A glutamine near the end of a helix, followed by a histidine and a glycine that leads into a loop, marked one edge of this binding site. The target was a LysR family transcriptional regulator from Rhodocyclales, possibly just one domain of it, and the binder was a 115-residue nanobody. All structures and binding outcomes here came from a prediction model, and none was measured.

Target sequence: MPYDLVDLKLLAAIAQHGTLKEAAAQNCLASSSASQRLNKLESALGVALFVRHRRGLELTSAGKVALHHAGIVLNTISQIEDEISPYTGTDYGH

Starting nanobody: QVQLVESGGGLVQAGGSLRLSCAASGFTFYIADMYWYRQAPGKEREWVAAISPGGGRTEYADSVKGRFTISRDNAKNTVYLQMNSLKPEDTAVYYCYVRWRGDYWGQGTQVTVSA

Modelled complex:
Amino acid sequence: MPYDLVDLKLLAAIAQHGTLKEAAAQNCLASSSASQRLNKLESALGVALFVRHRRGLELTSAGKVALHHAGIVLNTISQIEDEISPYTGTDYGH
Amino acid sequence: QVQLVESGGGLVQAGGSLRLSCAASGFTFYIADMYWYRQAPGKEREWVAAISPGGGRTEYADSVKGRFTISRDNAKNTVYLQMNSLKPEDTAVYYCYVRWRGDYWGQGTQVTVSA
């Protein structure tokens, strides 16, 4: 798979914050590492997801489609931890 | 433009219940953490509860744990705060909050709990 969950989280954070710097900080990445991930994600999808605007990075039409699906994926993945939580610390007699 | 509109506040006797709603618009709601805060007269605004984008992770201030439940409906772009076993000290204006390229607060809804 040419991109990962960190890339999807970064996409969502850029949409939320509008700057690569703040999005990188939220994801515990250096700004250069976040820039590389965004470039690789856009290359893998074959399309720009953001354009530079006077107020920061703005989603393209393709970016909005990618964000919609990224949000669904990320919310579904977070359910794994939430639904497993009741089982932690109780599995001694398998 | 980000807009948050709270509703559901009112006057209730101690031990009673209320459900607050926050209608959200102008941002991508289903990827944002959502928050409730409150401010009593003469006091600083304090955090009450938080909910993750998917709704699966919730956190509460110690003063409300076990009595309040935050939830969300991503199809309706709405956050809820179910308040049970209300106490006079819960009297405050309740605010919905989001961070979305800045800080955004609703107008607030008054909750008054009488003895």
């Amino acid at each position: 798979m040419p991109y990962d969950l960190v890339d999807l989280k970064l996409l969502a954070a850029i949409a939320q914050h509008g700057t690569l710097k703040e999005a990188a900080a939220q994801n515990c990445l250096a700004s250069s590492s976040a820039s590389q991930r965004l470039n690789k994600l856009e290359s893998a999808l074959g399309v720009a997801l953001f354009v530079r605007h006077r107020r920061g990075l703005e989603l393209t039409s393709a970016g909005k489609v990618a964000l919609h699906h990224a949000g669904i994926v990320l919310n579904t993945i977070s359910q794994i931890e939430d639904e497993i939580s009741p089982y932690t610390g109780t599995d001694y007699g398998h | 433009q980000v807009q948050l509109v709270e509703s559901g506040g009112g006057l209730v006797q101690a031990g009673g219940s209320l459900r607050l709603s926050c209608a959200a618009s102008g941002f991508t709601f289903y990827i944002a953490d959502m928050y409730w805060y409150r401010q009593a007269p003469g006091k600083e605004r304090e955090w009450v509860a938080a909910i993750s984008p998917g709704g699966g992770r919730t956190e509460y201030a110690d003063s409300v744990k076990g009595r309040f439940t935050i939830s969300r409906d991503n199809a309706k772009n709405t956050v809820y705060l179910q308040m049970n076993s209300l106490k006079p000290e819960d009297t405050a204006v309740y605010y919905c909050y989001v961070r979305w390229r800045g800080d955004y607060w609703g107008q607030g809804t008054q909750v008054t709990v009488s003895a």

Numbering runs sequentially along each chain and follows no antibody scheme. At the start, the nanobody's CDR1 lay against target helices, with Thr28 on Leu67, Ile31 on Ala12 and Leu67, and Tyr30 on His68, Gly71 and Asn75. Its CDR3 residues Arg99, Trp100 and Arg101 gathered around that glutamine, the target's Gln16. Every trial changed the nanobody and was compared with the incumbent, the best design up to that point.

Trial 1 changed glycine 56 to asparagine in CDR2, and predicted affinity stayed about level. The glycine had only grazed the target's Asp82, whereas the asparagine hydrogen-bonded to it and rested against Gln79 and Asp82. A hydrogen bond at an interface edge competes with water, which may be why it added so little. The incumbent kept its glycine.

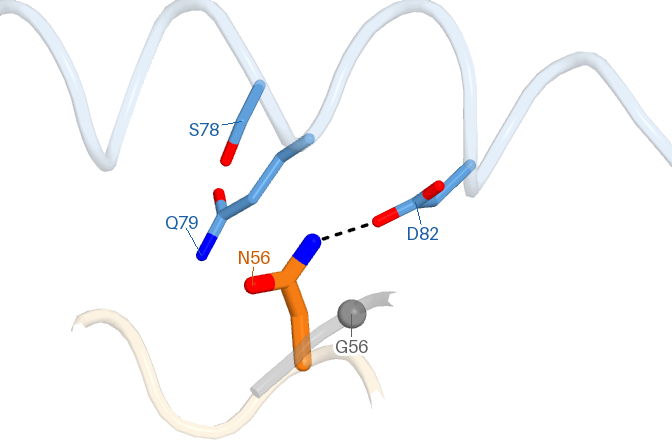
Glycine 56 to asparagine near the target's Ser78, Gln79 and Asp82, with the old side chain gray, the new one orange and target residues blue. Each close-up shows one of several predicted models, with close polar atoms joined by dashes; the text counts only contacts that most of the models share.

Trial 2 changed isoleucine 31 to methionine and came out behind in the prediction. The isoleucine had nestled against the target's Ala12 and Leu67, while the methionine variant could not be placed reliably. Both residues are hydrophobic, so a compact, branched shape may have suited this spot better than a long, flexible one.

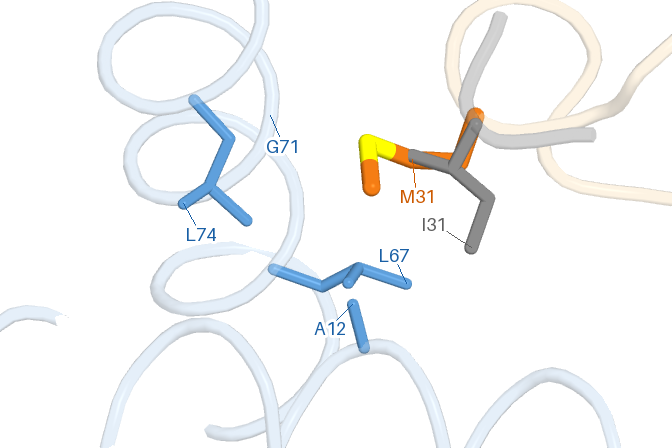
Isoleucine 31 to methionine, with the target's Ala12, Leu67, Gly71 and Leu74.

In trial 3, tyrosine 30 to asparagine brought a large increase in predicted affinity. The tyrosine had hydrogen-bonded to the target's His68 and leaned on His68 and Gly71. The asparagine bonded to the backbone of His68, stayed against Gly71 and kept the main-chain bond to Asn75. Elsewhere, the nanobody's Gly54 gained a backbone hydrogen bond to Asn75, and its Arg99 lost a salt bridge to Glu22. Plausibly, removing the ring let CDR1 and CDR2 settle more comfortably on this helix. This design became the incumbent.

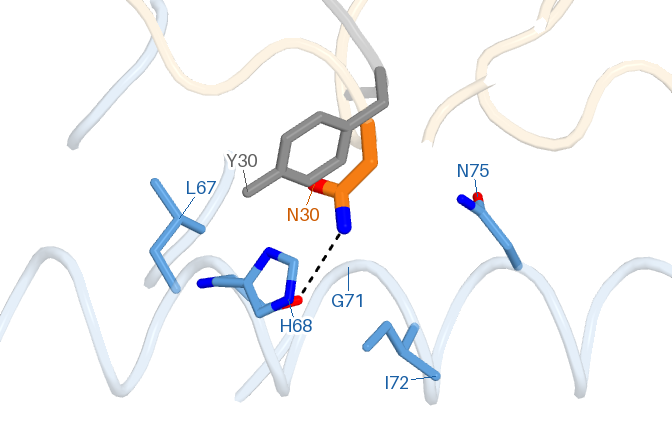
Tyrosine 30 to asparagine, beside the target's Leu67, His68, Gly71, Ile72 and Asn75.

Trial 4 combined threonine 28 to aspartate with asparagine 30 to tyrosine, and the pair was expected to hurt. The aspartate touched the target's Leu67 as the threonine had. The tyrosine kept the asparagine's contacts and added packing on His68, and the salt bridge from the nanobody's Arg99 to Glu22 returned. Those extra contacts did not explain a decline. Restoring tyrosine was a likely cause given trial 3, though the aspartate's share was unknown.

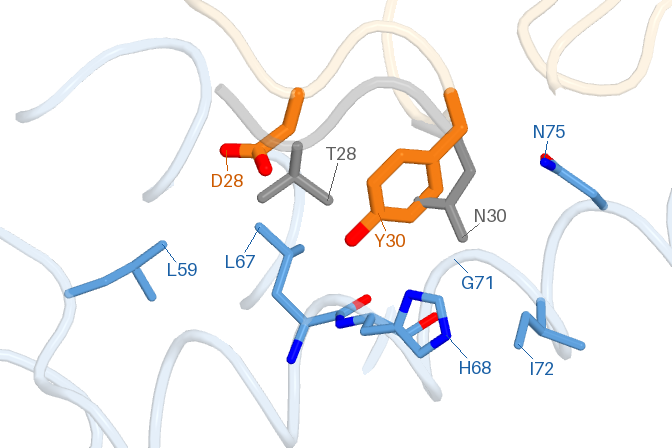
Threonine 28 to aspartate and asparagine 30 to tyrosine, with the target's Leu59, Leu67, His68, Gly71, Ile72 and Asn75.

Threonine 28 to serine, in trial 5, made no real difference to the prediction. The serine still touched the target's Leu67, although the nanobody's Asn30 slipped off Gly71. Threonine's methyl group seemed dispensable, but with nothing gained the incumbent stood.

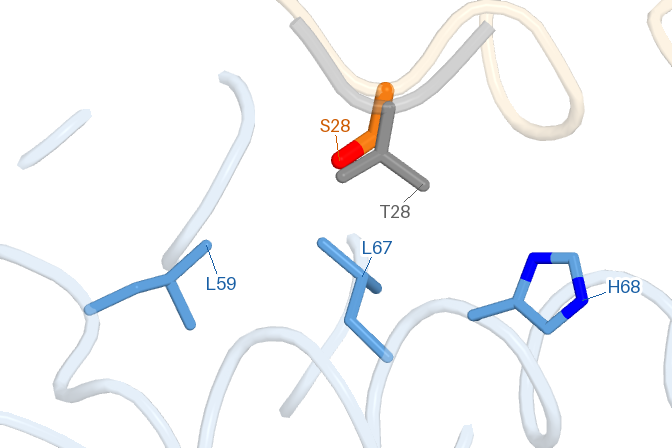
Threonine 28 to serine, near the target's Leu59, Leu67 and His68.

Trial 6 changed arginine 101 to serine, and predicted affinity fell steeply. The arginine had hydrogen-bonded to the backbones of the target's Ala15 and Leu57, lain along His17 and Gly18, and formed a salt bridge with Glu58. Serine retained only the bond between its own main chain and that of Gln16, and the nanobody's Arg99 also lost its backbone bond to Gln16. Serine was probably too short to cover this helix end or reach its backbone groups.

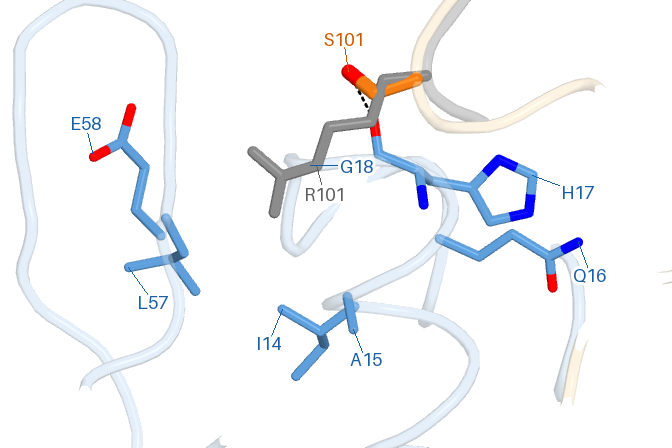
Arginine 101 to serine, with the target's Ile14 through Gly18, Leu57 and Glu58.

Trial 7 paired proline 53 to leucine with glycine 54 to lysine and came out far behind in the prediction. Leucine, like proline, hardly met the target's Asn75. Lysine rested on Ser78, but the glycine's backbone bond to Asn75 was gone. Losing either proline's rigidity or glycine's freedom could have reshaped CDR2, and the trial could not separate the two.

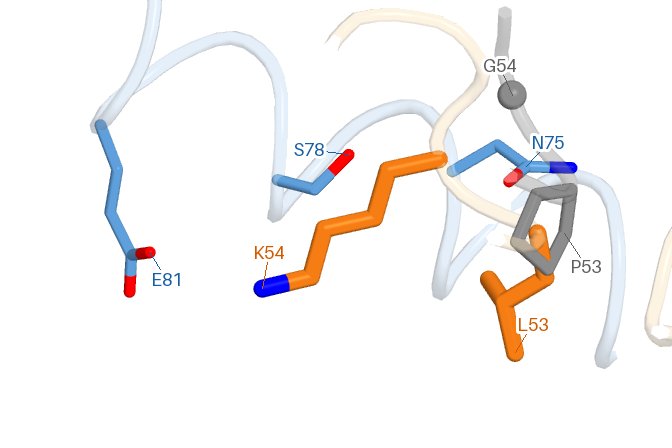
Proline 53 to leucine and glycine 54 to lysine, near the target's Asn75, Ser78 and Glu81.

In trial 8, glycine 54 to lysine together with glycine 56 to arginine was expected to hurt badly. The glycines had bonded to the target's Asn75 and brushed Asp82, respectively, and the variant had no dependable placement. Positive charges might seem a good match for the target's Glu81 and Asp82, but this loop may have been unable to accommodate the long side chains.

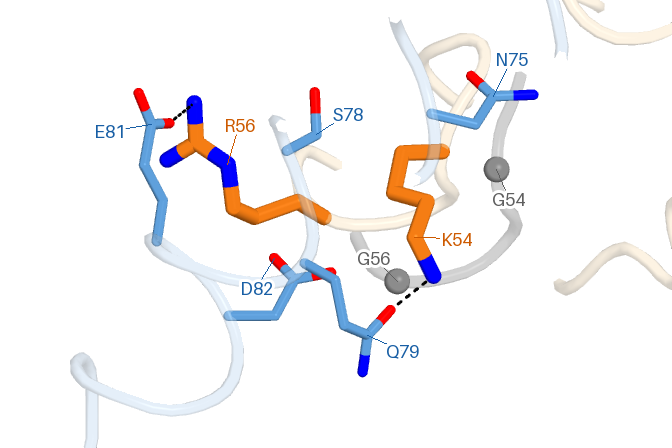
Glycine 54 to lysine and glycine 56 to arginine, with the target's Asn75, Ser78, Gln79, Glu81 and Asp82.

Trial 9 made the changes glycine 56 to alanine and arginine 101 to leucine, and predicted affinity decreased sharply. The modelled complex was too uncertain to read contacts from. Leucine cannot make arginine's side-chain hydrogen bonds, and position 56 had tolerated asparagine, so position 101 was the likelier cause, though neither change was tested alone.

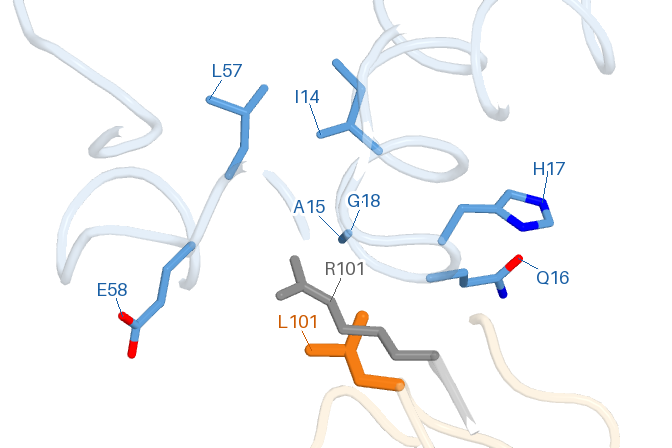
Arginine 101 to leucine, beside the target's Ile14 through Gly18, Leu57 and Glu58.

With arginine 101 to asparagine, trial 10 came out behind in the prediction. Asparagine kept the main-chain bond to the target's Gln16 and the packing on His17 and Gly18, and the nanobody's Trp100 picked up Leu67. The bonds to Ala15 and Leu57 disappeared, along with the Glu58 salt bridge. The amide could donate hydrogen bonds but apparently lacked the reach.

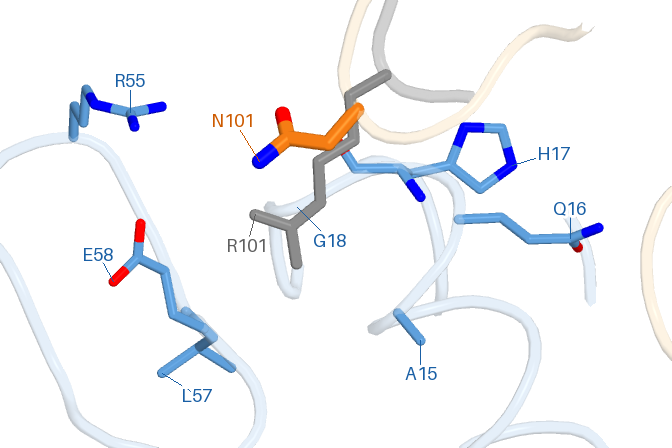
Arginine 101 to asparagine, with the target's Ala15 through Gly18, Arg55, Leu57 and Glu58.

Trial 11, tryptophan 100 to methionine, lowered predicted affinity. The tryptophan had covered the target's Ala15 and Gln16, while methionine met only Gln16. Its nanobody neighbors suffered too: Arg99 lost its backbone bond to Gln16, and Arg101 lost its bond to Ala15 and its contact with His17. The broad ring may therefore have helped hold the surrounding loop in position.

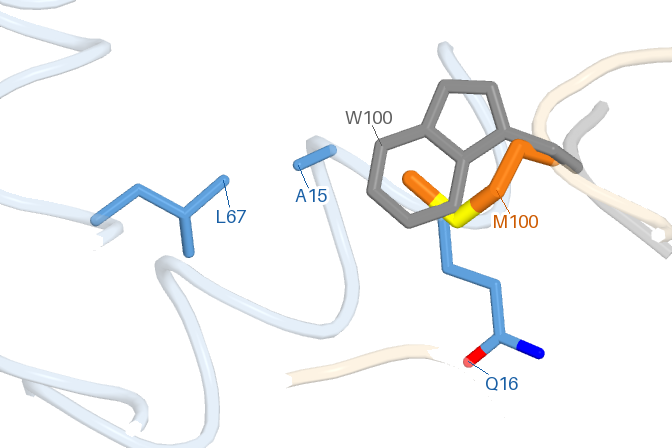
Tryptophan 100 to methionine, near the target's Ala15, Gln16 and Leu67.

Trial 12 changed arginine 101 to valine, which was expected to hurt a great deal. Valine kept the main-chain bond to the target's Gln16 and the packing on His17 and Gly18, but lost Ala15, Leu57 and Glu58. Asparagine had made the same contacts at lower cost, so these alone did not explain the size of the drop. A nonpolar group may have been less welcome beside polar backbone atoms.

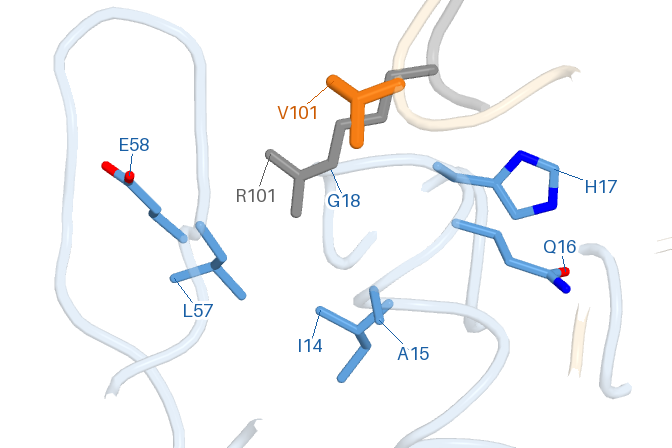
Arginine 101 to valine, with the target's Ile14 through Gly18, Leu57 and Glu58.

Glycine 54 to glutamate put trial 13 far behind in the prediction. The glutamate lay against the target's Asn75 and Ser78, gave up the backbone bond to Asn75 and brought its negative charge close to Asp82. Repulsion may have contributed, but both designs with lysine here had also fared badly. The common explanation could be that this position needed glycine's small size or backbone freedom.

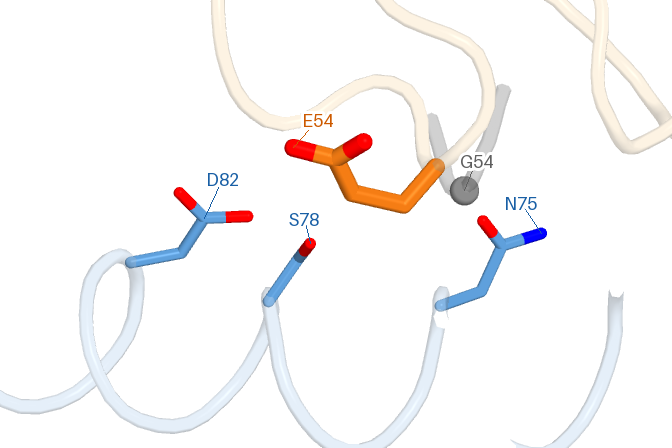
Glycine 54 to glutamate, beside the target's Asn75, Ser78 and Asp82.

In trial 14, isoleucine 31 to lysine caused a large decrease in predicted affinity. No trustworthy binding arrangement emerged to replace the isoleucine's fit against the target's Ala12 and Leu67. Lysine is long and flexible like methionine, and it would also bring a charge into a nonpolar patch, which could explain the heavier penalty.

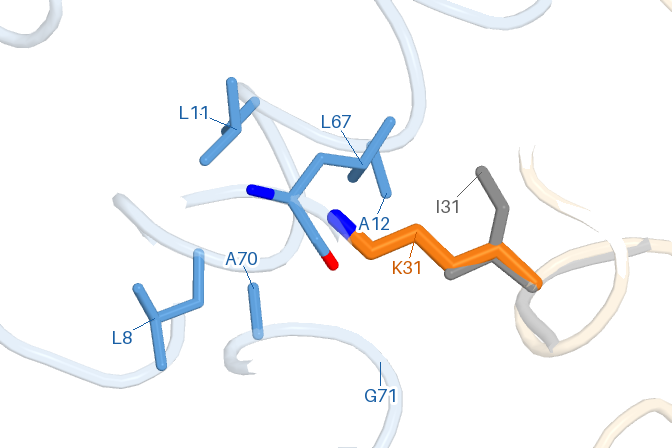
Isoleucine 31 to lysine, with the variant laid onto the earlier design's pose among the target's Leu8, Leu11, Ala12, Leu67, Ala70 and Gly71.

Trial 15 joined threonine 28 to leucine with arginine 101 to serine, and the prediction put it far behind. The variant's position was too doubtful to show whether leucine kept the threonine's contact with the target's Leu67. Serine 101 had been very costly alone, so little could be learned about the leucine.

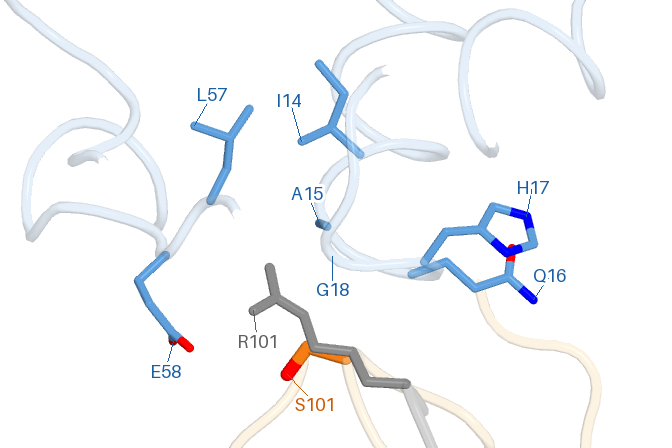
Arginine 101 to serine, shown against the target's Ile14 through Gly18, Leu57 and Glu58.

Trial 16 combined asparagine 30 to aspartate with arginine 101 to serine, and predicted affinity dropped heavily, with the binding geometry unresolved. Aspartate lacks the amide donor that asparagine presumably offered to the backbone of the target's His68, but the serine could have accounted for the loss by itself.

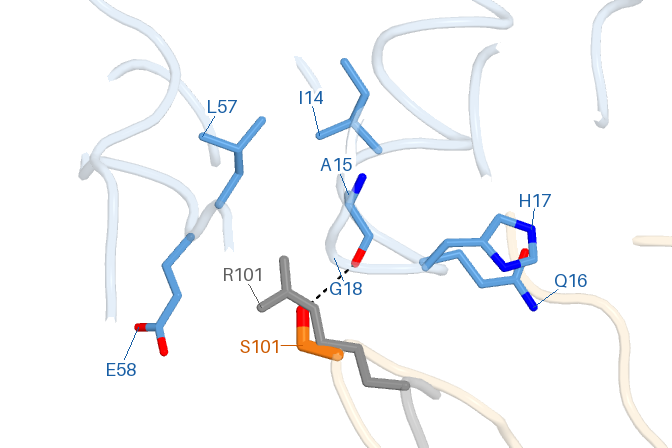
Arginine 101 to serine, near the target's Ile14 through Gly18, Leu57 and Glu58.

Trial 17 paired isoleucine 31 to valine with arginine 101 to glutamine and came out ahead in the prediction. Valine left the target's Ala12, stayed on Leu67 and gained a backbone bond to Gln16. Glutamine gave up Leu57 and Glu58 but kept the bond to Ala15's backbone, the main-chain bond to Gln16 and the packing on His17 and Gly18. The nanobody's Trp100 gained Leu67, while its Arg99 lost the bond to Gln16. One carbon longer than asparagine, glutamine reached Ala15 where serine, asparagine and valine had not, suggesting that this bond mattered more than the positive charge. Neither change could be credited alone, and both entered the incumbent.

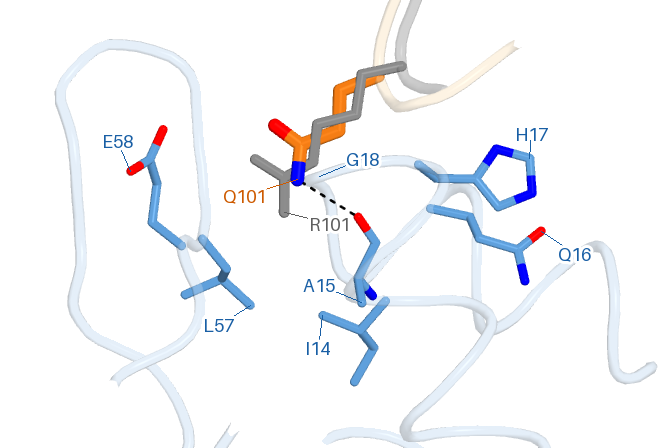
Arginine 101 to glutamine, with the target's Ile14 through Gly18, Leu57 and Glu58.

That design was the best overall, carrying tyrosine 30 to asparagine, isoleucine 31 to valine and arginine 101 to glutamine. Its predicted affinity was far above that of the starting nanobody, and its interface was modelled with confidence.

Final nanobody: QVQLVESGGGLVQAGGSLRLSCAASGFTFNVADMYWYRQAPGKEREWVAAISPGGGRTEYADSVKGRFTISRDNAKNTVYLQMNSLKPEDTAVYYCYVRWQGDYWGQGTQVTVSA

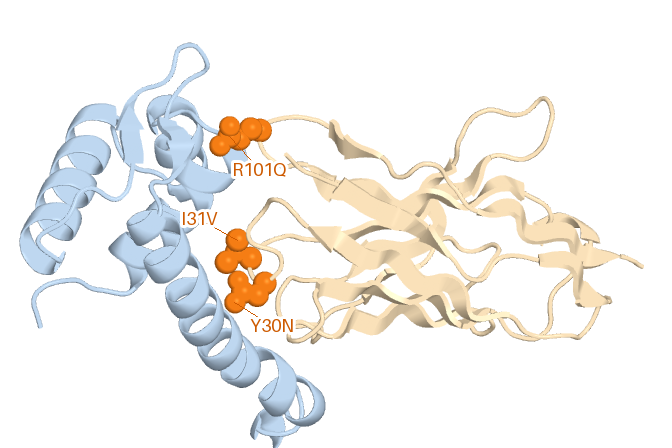
The whole final complex, with the target pale blue, the nanobody pale orange and the side chains that differ from the start as orange spheres.

Around the target's Ala15 to Gly18, the predictions favored a broad tryptophan at nanobody position 100 and a long hydrogen-bond donor at 101, either arginine or, alongside Val31, glutamine. Against the target's Leu67 they favored a compact, branched hydrophobic residue at 31, with threonine or serine about equally acceptable at 28. Along the target's His68 to Asn75, they preferred a small amide at 30 and glycine at 54, both making hydrogen bonds that involved backbone atoms. The nanobody's Arg57 formed salt bridges with the target's Glu81 and Asp82 in the final model, although its contribution was never tested. The predictions argued against tyrosine at 30, long or charged side chains at 31 and 54, methionine at 100, and short or nonpolar side chains at 101.